# Substitutions in a minibinder against a DUF664 domain-containing protein

The target was a DUF664 domain-containing protein from a Chloroflexota bacterium.

Target sequence: MMSSLSTIKTLFEYNCWANRRMLAACAGLTVEEWSREVNQSWGSVHKLLTHMFAAETVWLARWMGTSPKALRQAADFPTYGDLVRAWEGLNAETELFIAGCDEKALKREVAYTNTKGETRTFPLGQLMLHVANHATHHRGELAAMLSSFGVDHPEDDLLWYLRELKEGK

Starting binder: SPLLELIREQVKWAKENVGKFLGDEEFRKEVGKEIEIILNTDVDEVKDDEEKLFEYIRALVKLGFAIQQAIEEHQ

Predicted structure:
């Protein structure tokens, strides 16, 4: 029987893997495609990717016991290369944090203050589930944008990741 | 241990880079406690206490995050 610890760690490791694959799929975008406003939601690939990065940055900070007041913006990461470098750092720190988690850590109540100044408290494991699930939503939005440009994107579903684990990568 | 190796690599990186920002008052205000922990405590001192090890890892991640942000801002 798979433990809650193993399940949550696998899901969040998948999240990091999937984010890397989708970010890599954007490497060949022209400057115009990167910045092209394609919808009223997140607007462009640049804005959407920056939001995905910024949101996970804020969540890691909250798990560290800090509560950032604002999300970093697309202007803070003008180029694809800027965002890739920042996201590589985020992934390294996130992977270290996850590797250090045990069953007790997942049950810790994490208190944080949202951007509206409201205090919320949830077990760490539930927040990890939330973050991974929300990121999957955004990767779907990204895939739709890339498809509208005629740009191929990789298979990034959880089942593809689980297959790679089973096959030893 | 793979976890301990990962911790040691990250501590080495943090020690190599933190000195560039010790003169920055805002940096010290943000992570001064974490700097003190990481510079003054070897992971071997806490590795057998799950709670202390987790708190060590949290301090290390917070420090590493601040260093990366500071590097980006000084570019």
């Amino acid at each position: 029987m798979m433990s809650s610890l193993s399940t949550i760690k696998t899901l969040f490791e998948y999240n990091c893997w999937a984010n890397r694959r989708m970010l890599a799929a954007c490497a060949g975008l022209t400057v115009e495609e990167w910045s092209r406003e394609v919808n009223q939601s997140w607007g462009s690939v640049h804005k959407l990717l920056t939001h995905m990065f910024a949101a996970e940055t804020v969540w890691l900070a909250r798990w560290m016991g800090t509560s950032p007041k604002a999300l970093r913006q697309a202007a803070d990461f003008p180029t694809y290369g800027d965002l890739v470098r920042a996201w590589e750092g985020l992934n390294a720190e996130t992977e270290l944090f996850i590797a250090g988690c045990d069953e007790k850590a997942l049950k810790r109540e994490v208190a944080y203050t949202n951007t509206k100044g409201e205090t919320r408290t949830f077990p760490l494991g539930q927040l990890m589930l939330h973050v991974a699930n929300h990121a999957t939503h955004h990767r779907g939005e990204l895939a739709a944008m890339l498809s509208s440009f005629g740009v191929d994107h990789p298979e990034d579903d959880l089942l593809w990741y689980l297959r790679e684990l089973k096959e030893g990568k | 241990s793979p976890l301990l190796e990962l911790i040691r690599e990250q501590v080495k990186w943090a020690k190599e880079n933190v000195g560039k920002f010790l003169g920055d008052e805002e940096f010290r205000k943000e992570v001064g406690k974490e700097i003190e922990i990481i510079l003054n405590t070897d992971v071997d001192e806490v590795k057998d206490d799950e709670e202390k090890l987790f708190e060590y890892i949290r301090a290390l991640v917070k420090l590493g995050f601040a260093i990366q942000q500071a590097i980006e801002e000084h570019q």

Nothing was measured at the bench: all structures and all effects on binding were predicted by a model.

## Step 1: F54->K

F54, on the binder's third helix, rested against target G100. With lysine in its place, predicted affinity was essentially unchanged. K54 formed a salt bridge with target D102, which may have compensated for the lost aromatic packing. As with every step that brought no gain, the substitution was not carried forward.

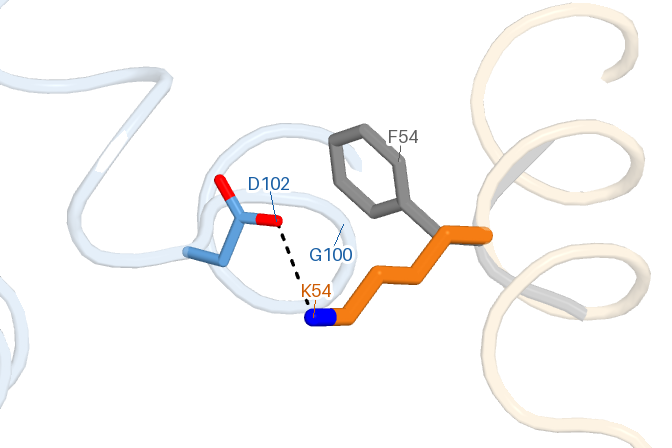
F54->K near target G100 and D102, with the old side chain gray, the new one orange and target residues blue. The close-ups each come from a single predicted structure, whose polar contacts are dashed; the text goes by what most predictions agree on, which may be fewer bonds.

## Step 2: F54->I

The same phenylalanine beside target G100 was changed to isoleucine. The calculation disfavored this variant and found no reliable pose for it. Since lysine had been tolerated, the trouble probably lay less in losing the ring than in isoleucine's branching close to the backbone.

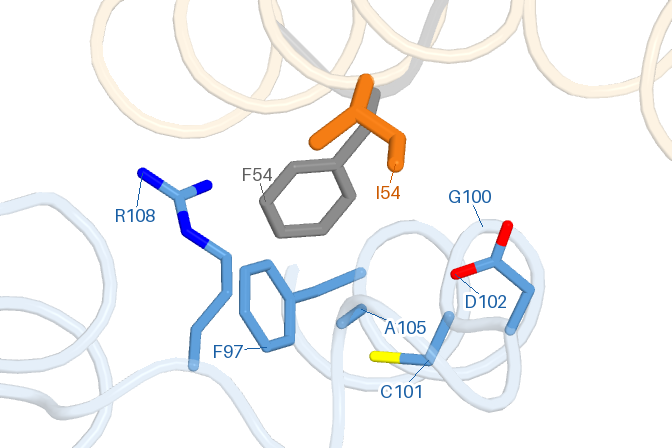
F54->I, overlaid on the earlier pose, with target F97, G100, C101 and D102.

## Step 3: L6->A

L6, on the binder's first helix, lay against target L96. Trimming it to alanine was predicted to be harmless. A6 only grazed that leucine, while binder F54 gained contact with target C101, binder E72 reached target A86, and binder F65 lost target L60. The full leucine side chain appeared dispensable.

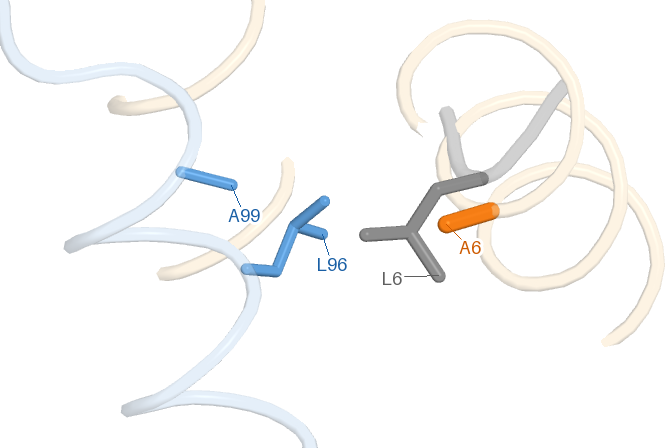
L6->A beside target L96 and A99.

## Step 4: E50->Y/V61->K

On the third helix, binder E50 had no lasting contact with the target, whereas V61 nestled among target M64, L96 and F97. The double substitution came out behind in the prediction, and its binding mode was uncertain. Burying a charge in a hydrophobic patch was a plausible cause, although neither change was tried alone.

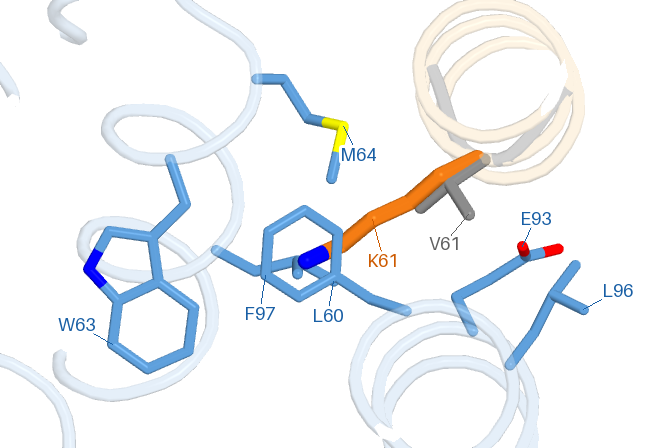
V61->K, overlaid on the earlier pose, with target M64, E93, L96 and F97.

## Step 5: I57->F

Phenylalanine replaced I57, a third-helix binder residue that touched target L96. Predicted affinity was lower. The variant could not be placed with confidence, so crowding by the larger ring remained only a possible explanation.

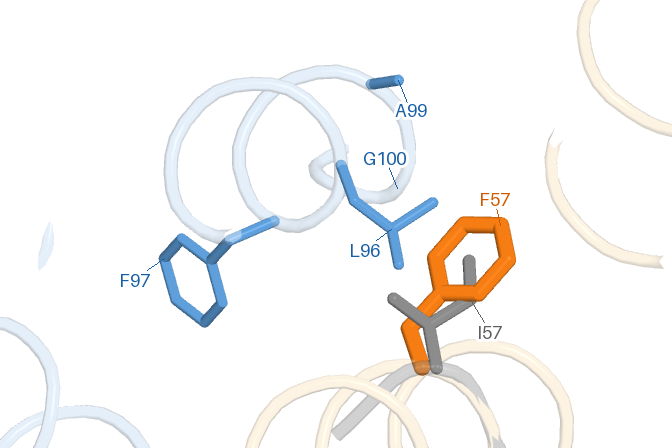
I57->F near target L96, F97, A99 and G100.

## Step 6: L6->V

Binder L6, the first-helix neighbor of target L96, next became valine. This was predicted to be harmful, and no dependable pose emerged. Lost bulk was an unlikely cause, because the smaller alanine had been tolerated. Valine's branched shape, less suited to a helix, may have mattered instead.

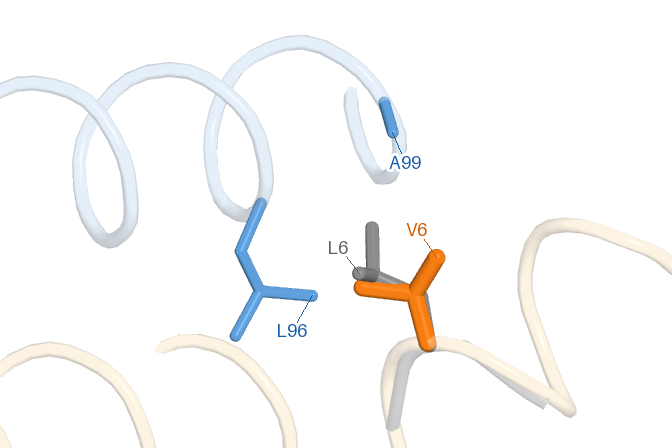
L6->V, overlaid on the earlier pose, with target L96 and A99.

## Step 7: I57->M

Binder I57, against target L96, was exchanged for flexible methionine. The variant fell behind in the prediction and lacked a well-defined pose. Together with the phenylalanine result, this suggested that the site needed isoleucine's compact shape as well as its hydrophobicity.

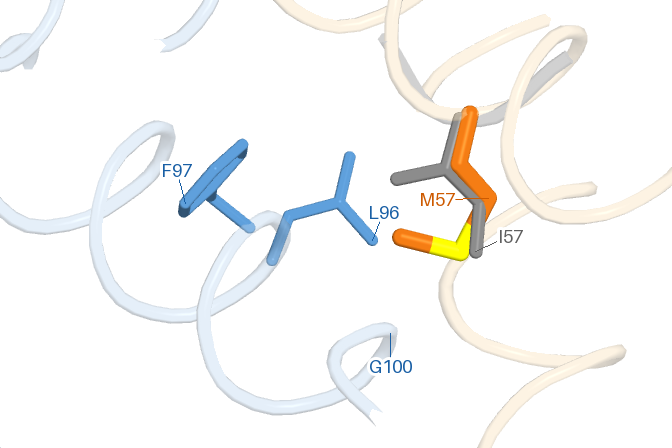
I57->M near target L96, F97 and G100.

## Step 8: L3->F/V61->I

Two hydrophobic binder residues were enlarged: first-helix L3, which touched target A99, and V61, which met target M64, L96 and F97. The pair was disfavored by the calculation, leaving no trustworthy complex to inspect. Either might have overfilled a close fit, but their effects could not be separated.

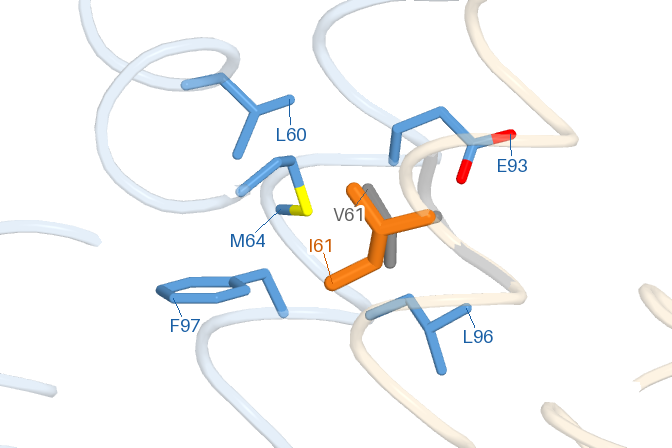
V61->I, overlaid on the earlier pose, with target M64, L96 and F97.

## Step 9: E72->F

Near the end of the third helix, binder E72 formed a salt bridge with target R72. Phenylalanine came out ahead in the prediction, and this variant replaced the starting design as the running best. The ring lay against target R72, D76 and F77, and binder Q68 gained a hydrogen bond to target E93. Broad packing was probably worth more here than an ion pair competing with water.

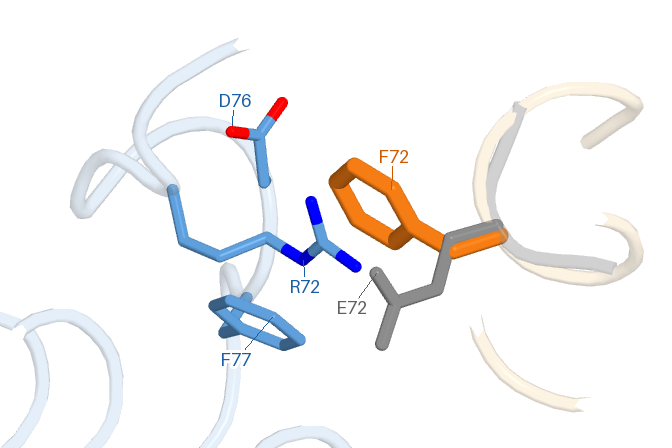
E72->F with target R72, D76 and F77.

## Step 10: E51->K

Binder E51, early in the third helix, only brushed target K104. Reversing its charge left predicted affinity about the same. K51 held no persistent contact, although binder Q10 picked up target A92. The position seemed too peripheral for its charge to matter.

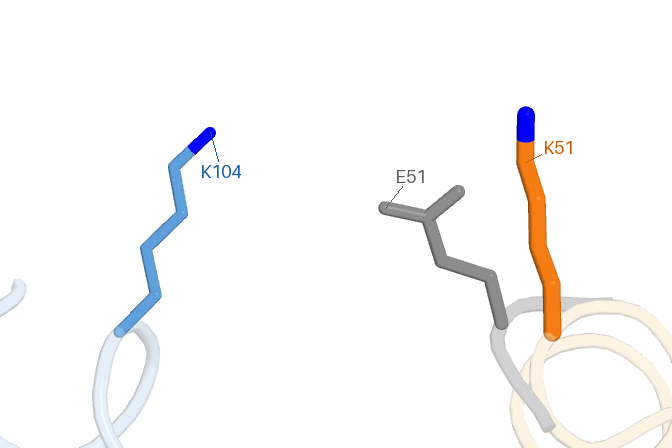
E51->K near target K104.

## Step 11: E26->D

On the binder's second helix, E26 made marginal contact with target K69. Shortening it to aspartate was neutral in the calculation. D26 had no steady partner, which implied that the original contact had contributed little.

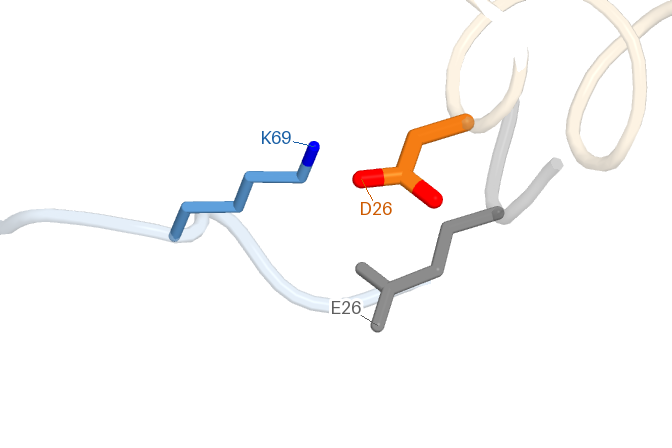
E26->D near target K69.

## Step 12: L60->F

The binder's L60, midway along the third helix, leaned on target L96. With phenylalanine there, predicted affinity was far lower, and the model settled on no convincing pose. As at position 57, there may have been too little room for a ring beside that target leucine.

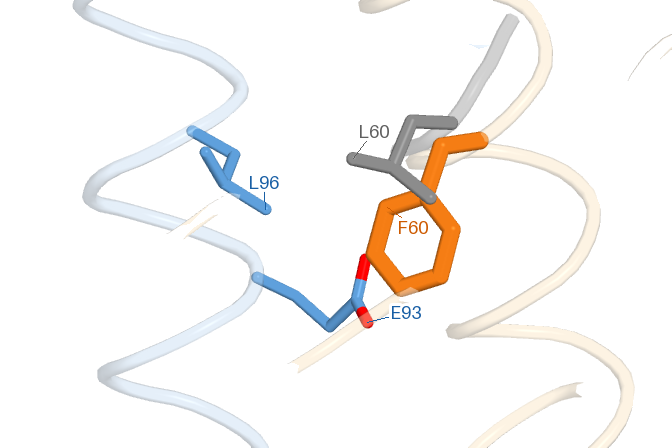
Binder L60->F with target E93 and L96.

## Step 13: F65->Y

In the running best, third-helix F65 contacted target T57, L60, A61 and M64. Adding a hydroxyl was predicted to be harmless but brought no gain. Y65 hydrogen-bonded to target T57 and packed against T57, L90 and E93. Binder R58 gained a hydrogen bond to the backbone of target M64 and binder V61 reached target E93, while binder F72 lost target D76. Gains and losses apparently balanced.

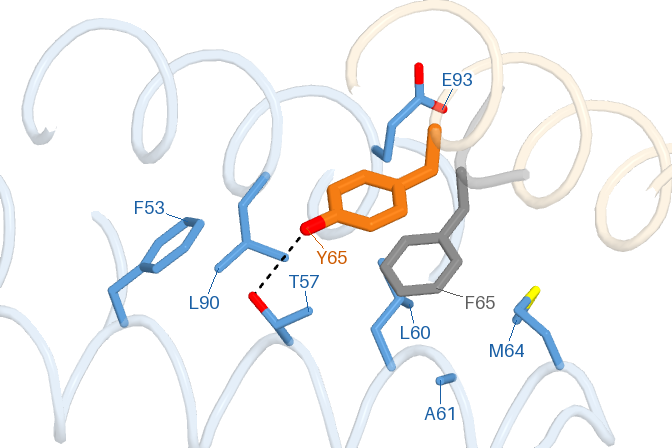
F65->Y among target T57, L60, M64, L90 and E93.

## Step 14: F72->A

Binder F72, which covered target R72, D76 and F77, was cut back to alanine. The calculation disfavored the change. A72 made no stable contact, and a new one between binder F65 and target E93 evidently did not compensate. This supported the view that the ring itself contributed, beyond any effect of removing glutamate.

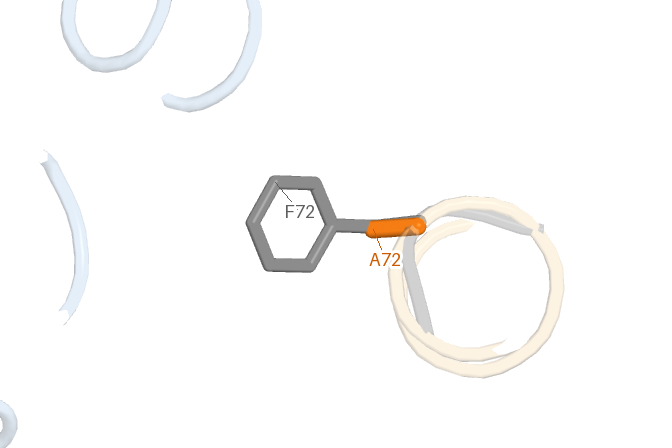
F72->A, with no target residue near enough to be drawn.

## Step 15: F65->L

Leucine replaced binder F65 at its site against target T57, L60, A61 and M64. Predicted affinity was far higher, and the substitution joined F72 in the running best. L65 touched target L60, M64 and E93, and binder L6 gained target E95. A smaller aliphatic group may have seated the helix better than either aromatic ring, though the contacts alone did not explain so large a gain.

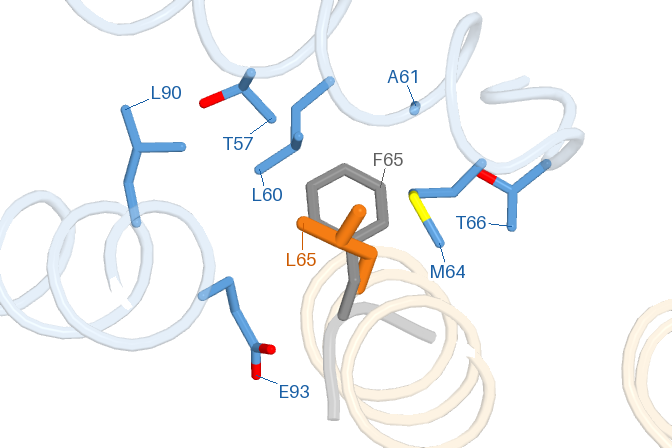
F65->L among target T57, L60, A61, M64 and E93.

## Step 16: F54->K/R58->F

Binder F54 now touched target G100 and D102, while R58, one turn along, lay against target M64 and hydrogen-bonded to the backbone of G100. The calculation favored the double substitution, and both changes were kept. K54 retained the packing at its position and added a salt bridge to target D102. F58 spread across target M64, F97, G100, C101 and A105. Because F54->K alone had been neutral in the starting design, the new ring was the likelier contributor, but it was never tried separately.

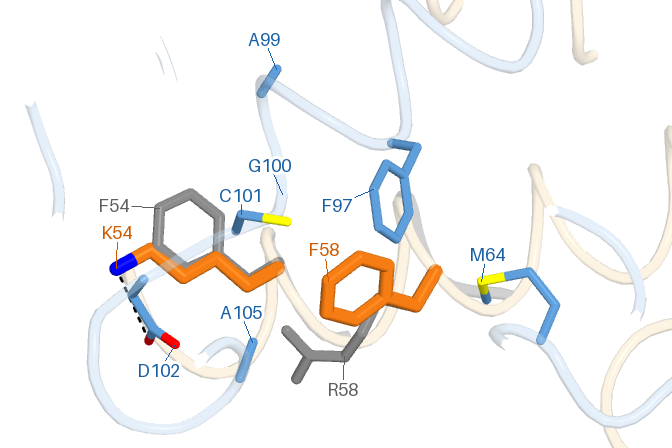
F54->K/R58->F with target M64, F97, G100, D102 and A105.

## The final design

The best design overall carried F54->K/R58->F/F65->L/E72->F. It came out far ahead of the start in the prediction, with a confidently modelled interface.

Final binder: SPLLELIREQVKWAKENVGKFLGDEEFRKEVGKEIEIILNTDVDEVKDDEEKLKEYIFALVKLGLAIQQAIFEHQ

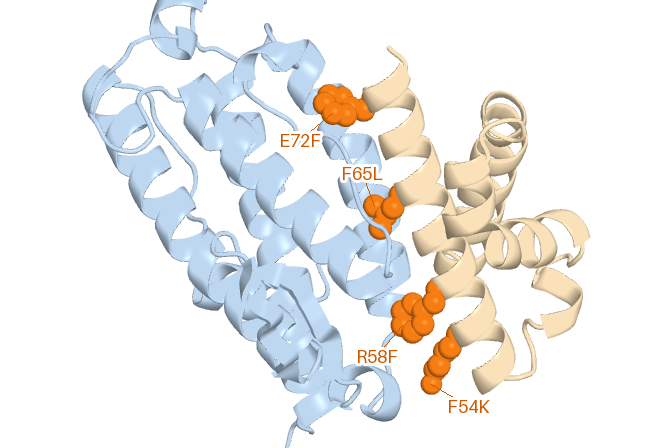
The final complex, with the target pale blue, the binder pale orange and side chains that differ from the start as orange spheres.

## What the predictions favored

The binder's third helix carried most of the modelled interface, covering a hydrophobic patch around target M64, L96 and F97. The predictions favored compact aliphatic side chains at its center: binder I57, L60, V61 and L65. Aromatic rings suited the flanks, with F72 against target R72 and D76, and F58 near target F97 and A105, the latter introduced together with a lysine at 54 facing target D102.

Polar contacts surrounded this core. Binder Q10 and Q68 hydrogen-bonded to target E93, and binder E26, E30, Q69 and E73 engaged the target loop from T66 to R72. The changes tried at binder positions 26 and 51 made little difference.

The predictions argued most strongly against phenylalanine at binder position 60, and also against phenylalanine or methionine at 57, valine at 6, isoleucine at 54 and alanine at 72. Valine remained the safer choice at 61, although lysine and isoleucine were each disfavored there only as part of a pair.